Substitutions in a minibinder against a leucine rich repeat protein

The target is a leucine rich repeat protein.

Target sequence: MIPTDLYRYSPEQRQALADDPTTSPALLRQLAGDSLTWIKVSVASNPSTPEDVLCDLAHTGDTLLRLMIAENPSTPSDLLDELSLTDDPDILFALLTHPHTSDSLARSLGKRLHHIEQARG

Starting binder: MSKEALEAIREIGEEHREVVKALPKIFSKEGASTDDFLEAIHETRKEFYPRVEKVMVEDEEAAQ

A model of the two together, with the target as the first chain:
């Protein structure tokens, strides 16, 4: 699908589109490439964002984007497994409590997070 | 961990996600940095984690 002409929209308008769960997958894909971090955050948080777009955002390595993807209830279990390869307690907590995290991963995350929280004292 | 404990943890997670979901609108409108947003997420986890820990501890004790 050919993307909409987004450069005519203000940052506020692009933000509103990225936040809207009815925004088309093609438009969300285009917004994922936005220069403004807050727009990418909204795309990562959007329940309608395609899985491949979420993967692309996670693979940038940006901690905030990875965290928002871990918080997105629509994120698929395979991507949650990939995100679990971290020691970031915010990401691990989001994964532990996520509805798509497998029971076995959740049990592992519970132990890992408890250990990290004990070390922080 | 029992299925009941996992379900309780996921319910706490839903509540936590609602708090986190509200943060971007507040922070972006105020012109805050993404570092400030990350700190707010960290503080939110510190608020919710004890509830999750309690579920895990009670589940372990029940299994003994």
């Amino acid at each position: 699908m050919i993307p909409t002409d987004l450069y005519r929209y203000s940052p506020e308008q692009r933000q509103a589109l990225a936040d809207d769960p009815t925004t088309s997958p093609a438009l969300l894909r285009q917004l994922a490439g936005d220069s403004l971090t807050w727009i990418k955050v909204s795309v990562a948080s959007n329940p309608s964002t395609p899985e491949d777009v979420l993967c692309d955002l996670a693979h940038t390595g940006d901690t905030l984007l990875r965290l928002m993807i871990a918080e997105n209830p629509s994120t698929p279990s395979d991507l949650l497994d990939e995100l679990s390869l971290t020691d970031d307690p915010d990401i691990l907590f989001a994964l532990l409590t996520h509805p798509h995290t497998s029971d076995s991963l959740a049990r592992s995350l519970g132990k890992r997070l408890h250990h990290i929280e004990q070390a922080r004292g | 961990m029992s299925k009941e404990a996992l379900e309780a943890i996921r319910e706490i997670g839903e509540e936590h996600r609602e708090v986190v979901k509200a943060l971007p609108k507040i922070f972006s409108k105020e012109g805050a940095s993404t570092d400030d947003f990350l700190e707010a997420i960290h503080e939110t986890r510190k608020e919710f984690y004890p509830r999750v820990e309690k579920v895990m501890v009670e589940d372990e004790e029940a299994a003994q």

All structures and binding outcomes here are computed, and none is measured.

Step 1 changes the binder from R to Q at position 10, S to K at 28 and F to L at 37. In helix 1, R10 bonds to the target's D103 and T101 backbone, and S28 touches its W38. In helix 2, F37 lies against the target's W38, L64 and M68. Against the starting sequence, the variant is predicted to lose on affinity. K28 gains a salt bridge to the target's D19 and a hydrogen bond to S42, but Q10 loses both arginine bonds and L37 misses M68. Those losses may outweigh the gains, and the parent sequence stays.

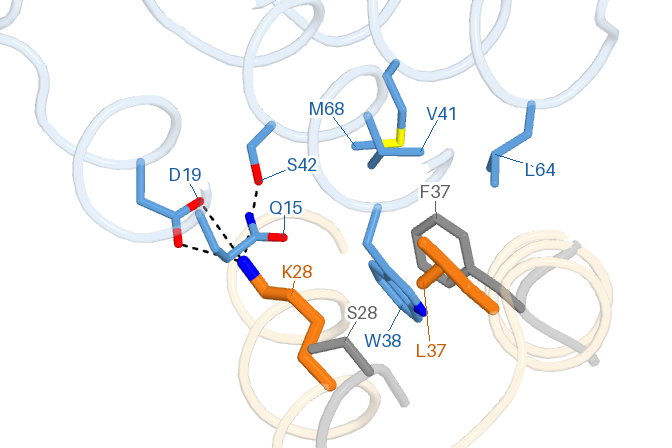
F to L at 37 and S to K at 28 near target D19, W38, S42 and M68, with old side chains gray, new ones orange and target residues blue. These views use one predicted model apiece and draw its polar contacts as dashes; the text follows the consensus of the predictions, so the two can differ.

Step 2 is L to R at position 6, where the helix 1 leucine rests on the target's D103. The variant is modelled as neither stronger nor weaker than its parent and is not kept. R6 pairs with D103 and bonds to the T101 backbone, but binder R10 loses its own T101 bond, so the two arginines may be competing for one site.

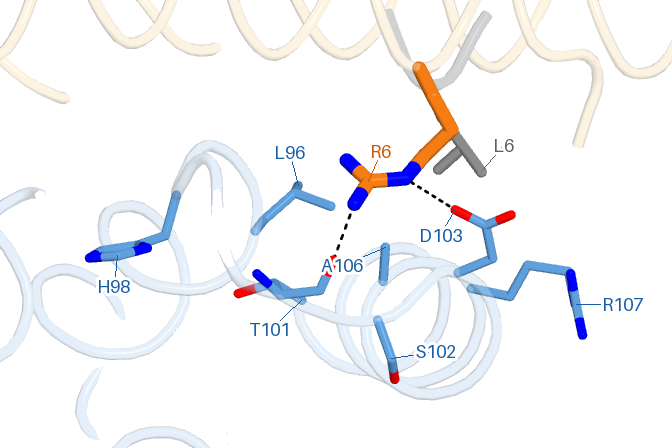
L to R at 6, with target T101, D103 and A106.

Step 3 is K to L at position 46, a helix 2 residue with no lasting target contact. The substitution appears inconsequential for predicted binding and is dropped. Leucine finds no partner either, which probably explains the tie.

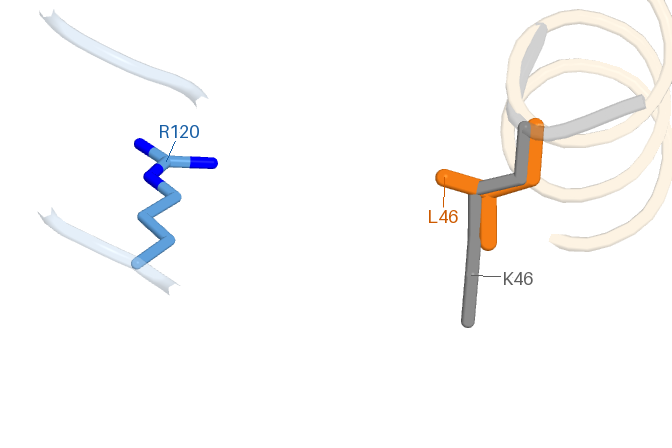
K to L at 46, with target R120.

Step 4 is S to I at position 28, where serine touches the target's W38. The predicted effect is that binding gets stronger. I28 contacts both Q15 and W38 on the target, and the backbone of binder A32 gains a hydrogen bond to W38. A branched hydrocarbon probably covers the tryptophan better than a small, polar serine. This becomes the parent sequence.

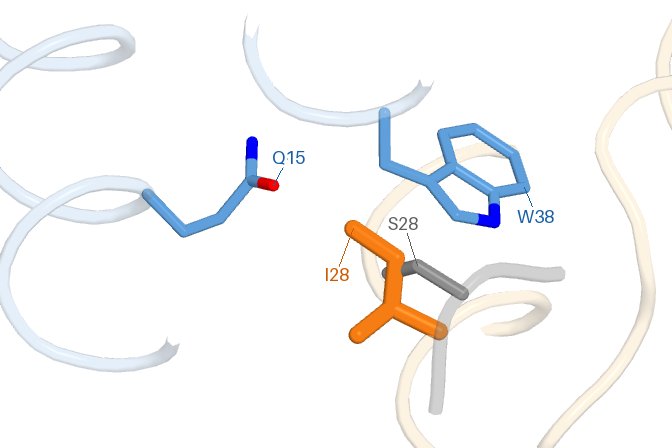
S to I at 28, with target Q15 and W38.

Step 5 repeats L to R at position 6, now alongside I28, with leucine still against the target's D103. The variant ties with the parent sequence on predicted affinity and is set aside. Again R6 gains the target's D103 and T101 while binder R10 loses T101 and binder M1 loses its bond to target R107, suggesting an even trade.

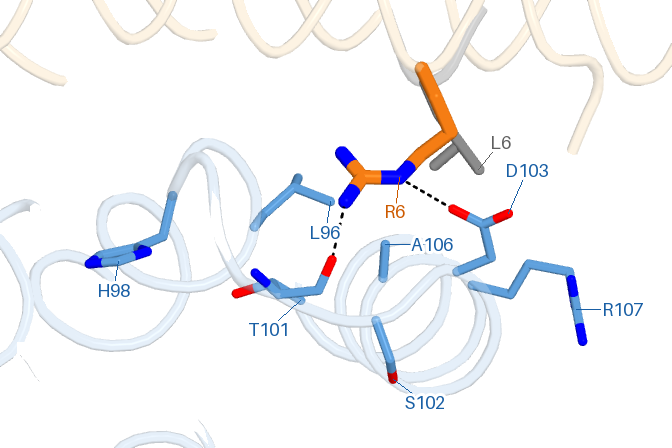
L to R at 6, near target T101, D103 and R107.

Step 6 combines G to D at position 13, P to D at 24 and F to N at 37. G13 only grazes the target's T97, P24 rests on its W38, and F37 covers its W38, L64 and M68. The variant is predicted to be a far weaker binder and is discarded. It cannot be placed reliably on the target, so its contacts are unknown. Putting charged and polar groups against a greasy patch is a plausible cause, though no single substitution can be blamed.

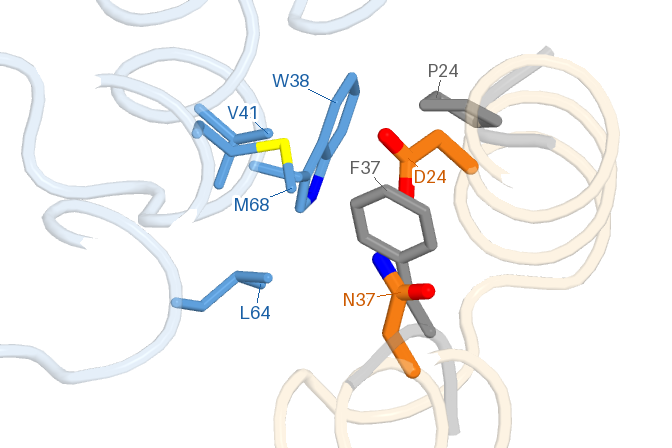
F to N at 37 and P to D at 24, with target W38, V41, L64 and M68.

Step 7 makes L to Y at position 6, R to V at 17 and I to V at 41. On the target, L6 touches D103, R17 touches E71 and bonds to the T97 backbone, and I41, in helix 2, meets L67. The set appears severely detrimental to predicted binding and is rejected. Y6 hydrogen bonds to the target's D103 and R107 and V41 keeps L67, but V17 hardly reaches E71 and cannot replace the T97 bond. Binder M1 and A32 also lose their backbone bonds. The damage may be spread over several sites.

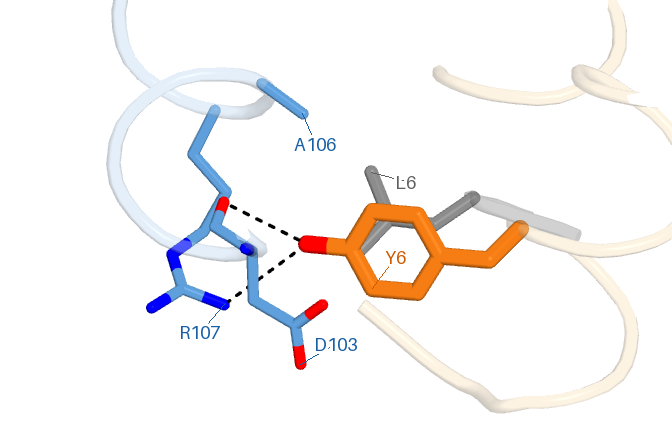
L to Y at 6, with target D103, A106 and R107.

Step 8 makes R to I at position 10, R to Y at 45 and E to V at 53. R10 holds the target's T101 and D103. In helix 2, R45 lies across the target's P89 and F93 and forms salt bridges with D90 and E117, while E53 touches H114. Binding is expected to get weaker, so the parent sequence stands. I10 settles on the target's P99, Y45 keeps the packing and hydrogen bonds to E117, and V53 loses contact. Giving up three salt bridges is a likely cost.

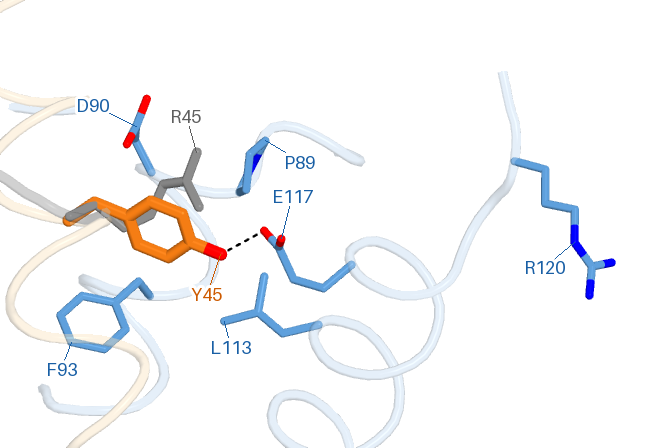
R to Y at 45, with target P89, D90, F93 and E117.

Step 9 combines L to R at position 6, R to I at 10 and P to R at 24. The old residues contact the target's D103, its T101 and D103, and its W38, respectively. Against the parent sequence, the variant wins on predicted affinity. R6 now hydrogen bonds to the backbone of target L96, H98 and T101, and I10 sits on P99. R24 keeps the W38 contact while adding a salt bridge to the target's D19 and a hydrogen bond to S42. Removing R10 may free the loop for R6, and arginine's long stem and charged tip suit the surroundings of position 24, but the contributions cannot be separated. All three carry forward with I28.

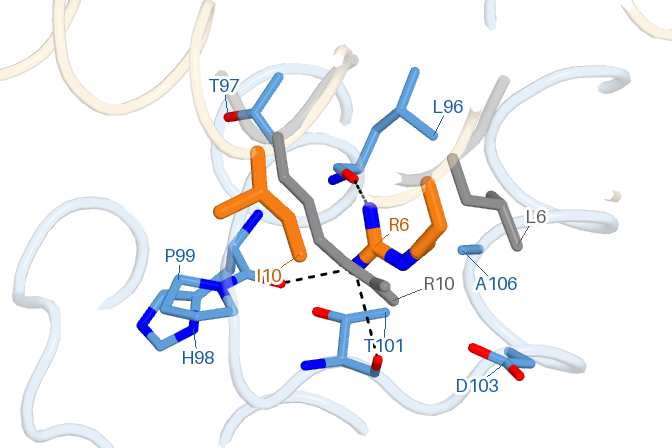
L to R at 6 and R to I at 10, with target L96, H98, P99 and T101.

Step 10 makes R to H at position 6, I to M at 10 and F to I at 48. R6 has its three backbone bonds, I10 touches the target's P99, and F48, in helix 2, meets its F93. The variant is modelled as the weaker binder and is dropped. M10 and I48 keep the same partners, whereas H6 bonds to the target's D103 instead of the loop backbone. Histidine's shorter reach is a plausible reason, though it is not tested alone.

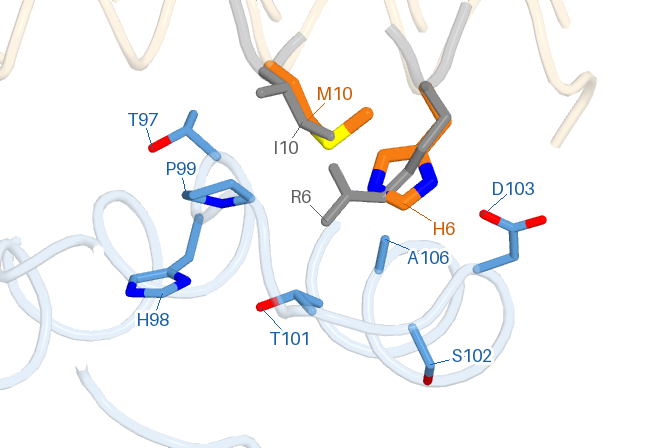
R to H at 6 and I to M at 10, with target H98, P99, T101 and D103.

Step 11 is A to V at position 32, in the loop between the binder's helices, where the backbone bonds to the target's W38. This appears to make no difference to predicted binding, and alanine stays. Valine keeps the bond, presumably because its side chain plays no part in it.

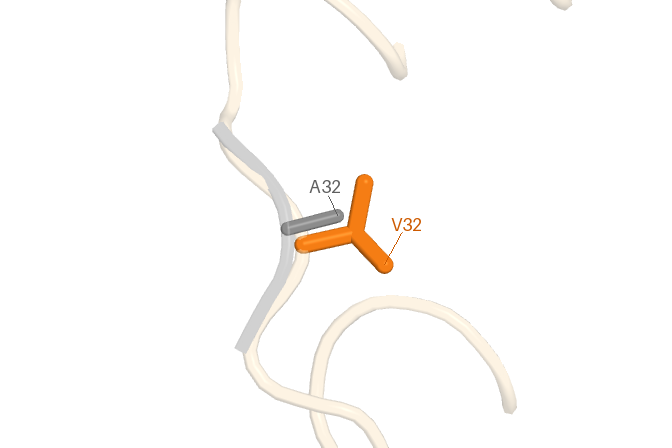
A to V at 32, with no target residue near enough to draw.

Step 12 makes I to L at position 10, F to L at 27 and F to M at 48, which touch the target's P99, W38 and F93, respectively. Binding is expected to get neither stronger nor weaker, and the parent sequence is retained. L10 shifts to the target's H98, L27 stays on W38, and M48 only brushes F93. These positions seem to tolerate some exchange of hydrophobic side chains.

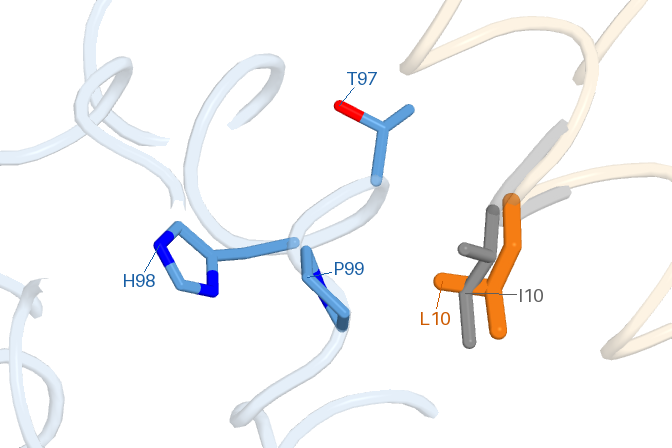
I to L at 10, with target T97, H98 and P99.

Step 13 is I to A at position 9, where the helix 1 isoleucine contacts the target's L96 and T97. The variant ties on predicted affinity and is not adopted. Alanine gives up nearly all that packing, but binder R6 gains a salt bridge to target D103 and binder R24 reaches target S45, which may compensate.

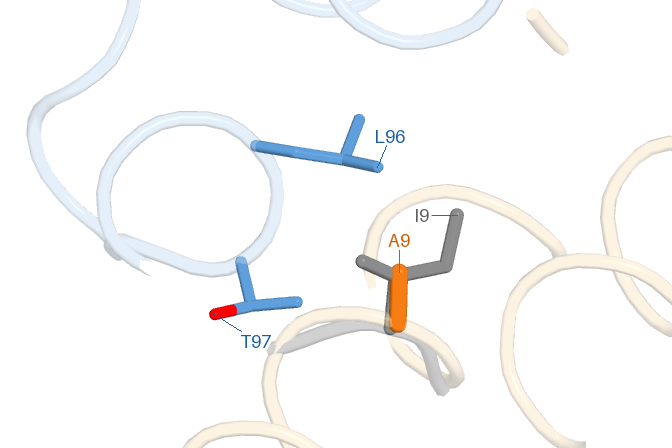
I to A at 9, with target L96 and T97.

Step 14 makes T to M at position 34, R to K at 45 and V to M at 52, all in helix 2. On the target, T34 touches T37, W38 and L64, R45 bridges D90 and E117, and V52 meets F93. The variant is predicted to be the weaker binder, so the parent sequence stays. Both methionines keep the old contacts, and M52 adds target L96, but K45 only skims D90. Together with step 8, this suggests that position 45 needs arginine's reach and broad charged tip, although both steps include other substitutions.

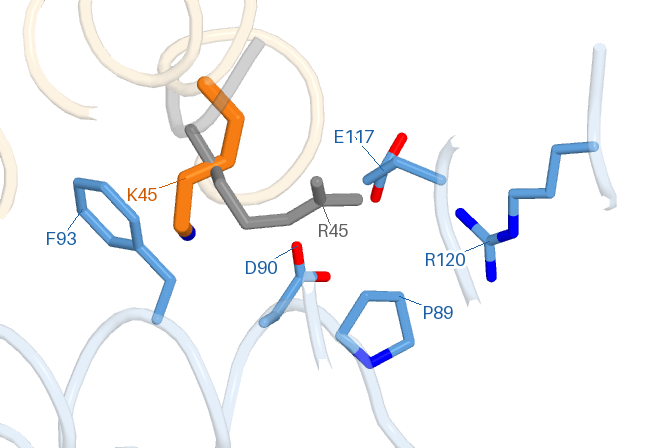
R to K at 45, with target P89, D90, F93 and E117.

Step 15 makes H to F at position 16, I to L at 28 and E to D at 53. H16, in helix 1, bonds to the target's E71 and touches F93, I28 covers its Q15 and W38, and E53 bonds to its H114. The set appears neutral for predicted binding and is not kept. L28 and D53 retain their partners, and F16 keeps F93 without the E71 bond, so that bond may be dispensable.

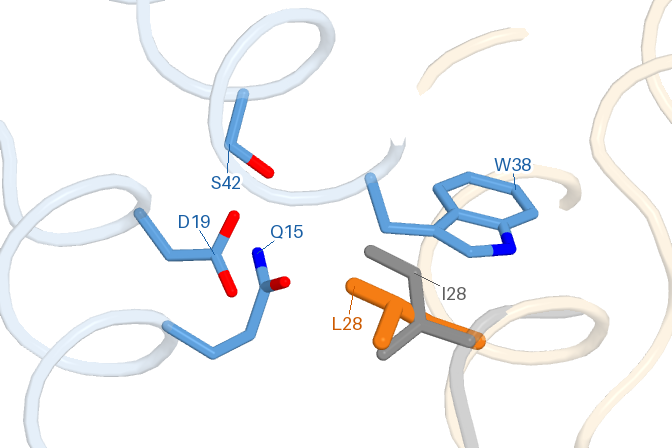
I to L at 28, with target Q15, D19, W38 and S42.

Step 16 is F to M at position 27, where the ring lies against the target's W38. Predicted binding is about unchanged, and phenylalanine stays. M27 also contacts W38, so hydrophobic cover is probably enough here, as the leucine in step 12 suggests.

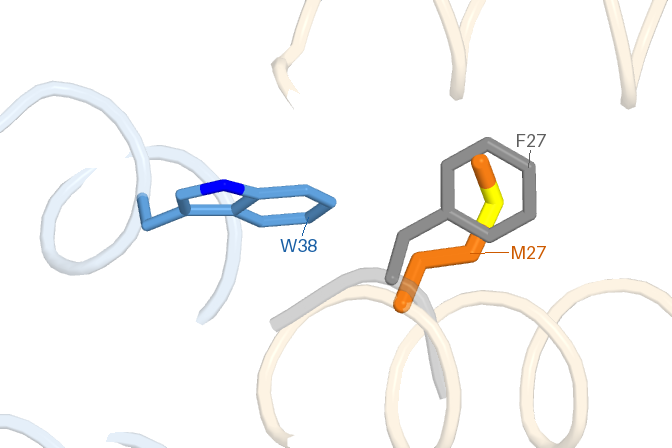
F to M at 27, with target W38.

The best design overall comes from step 9 and carries R6, I10, R24 and I28. It is predicted to bind far better than the starting sequence, with a confidently modelled interface.

Final binder: MSKEAREAIIEIGEEHREVVKALRKIFIKEGASTDDFLEAIHETRKEFYPRVEKVMVEDEEAAQ

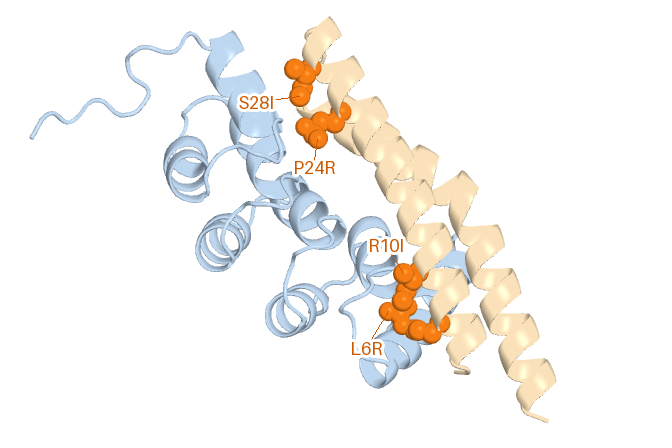
The final complex, with the target pale blue, the binder pale orange and side chains that differ from the start as orange spheres.

The predictions favor hydrophobic cover around the target's W38, L64 and M68, supplied by binder F27, I28 and F37. Isoleucine at 28 is the one gain isolated by a single substitution, and leucine seems acceptable at both 27 and 28. The target's F93 is covered by binder H16, F48, Y49 and V52, with some latitude at 16 and 48.

They also favor arginine at three binder positions: 6 for the target's backbone from L96 to T101, paired with a hydrophobic residue at 10; 24 for the target's D19, W38 and S42; and 45 for its D90 and E117. The substitutions at 9, 32 and 46 offer no predicted gain. Judging from combined substitutions, the things to avoid are acidic or small polar residues at 24 and 37, shortening R6 or R17, and replacing R45, even with lysine.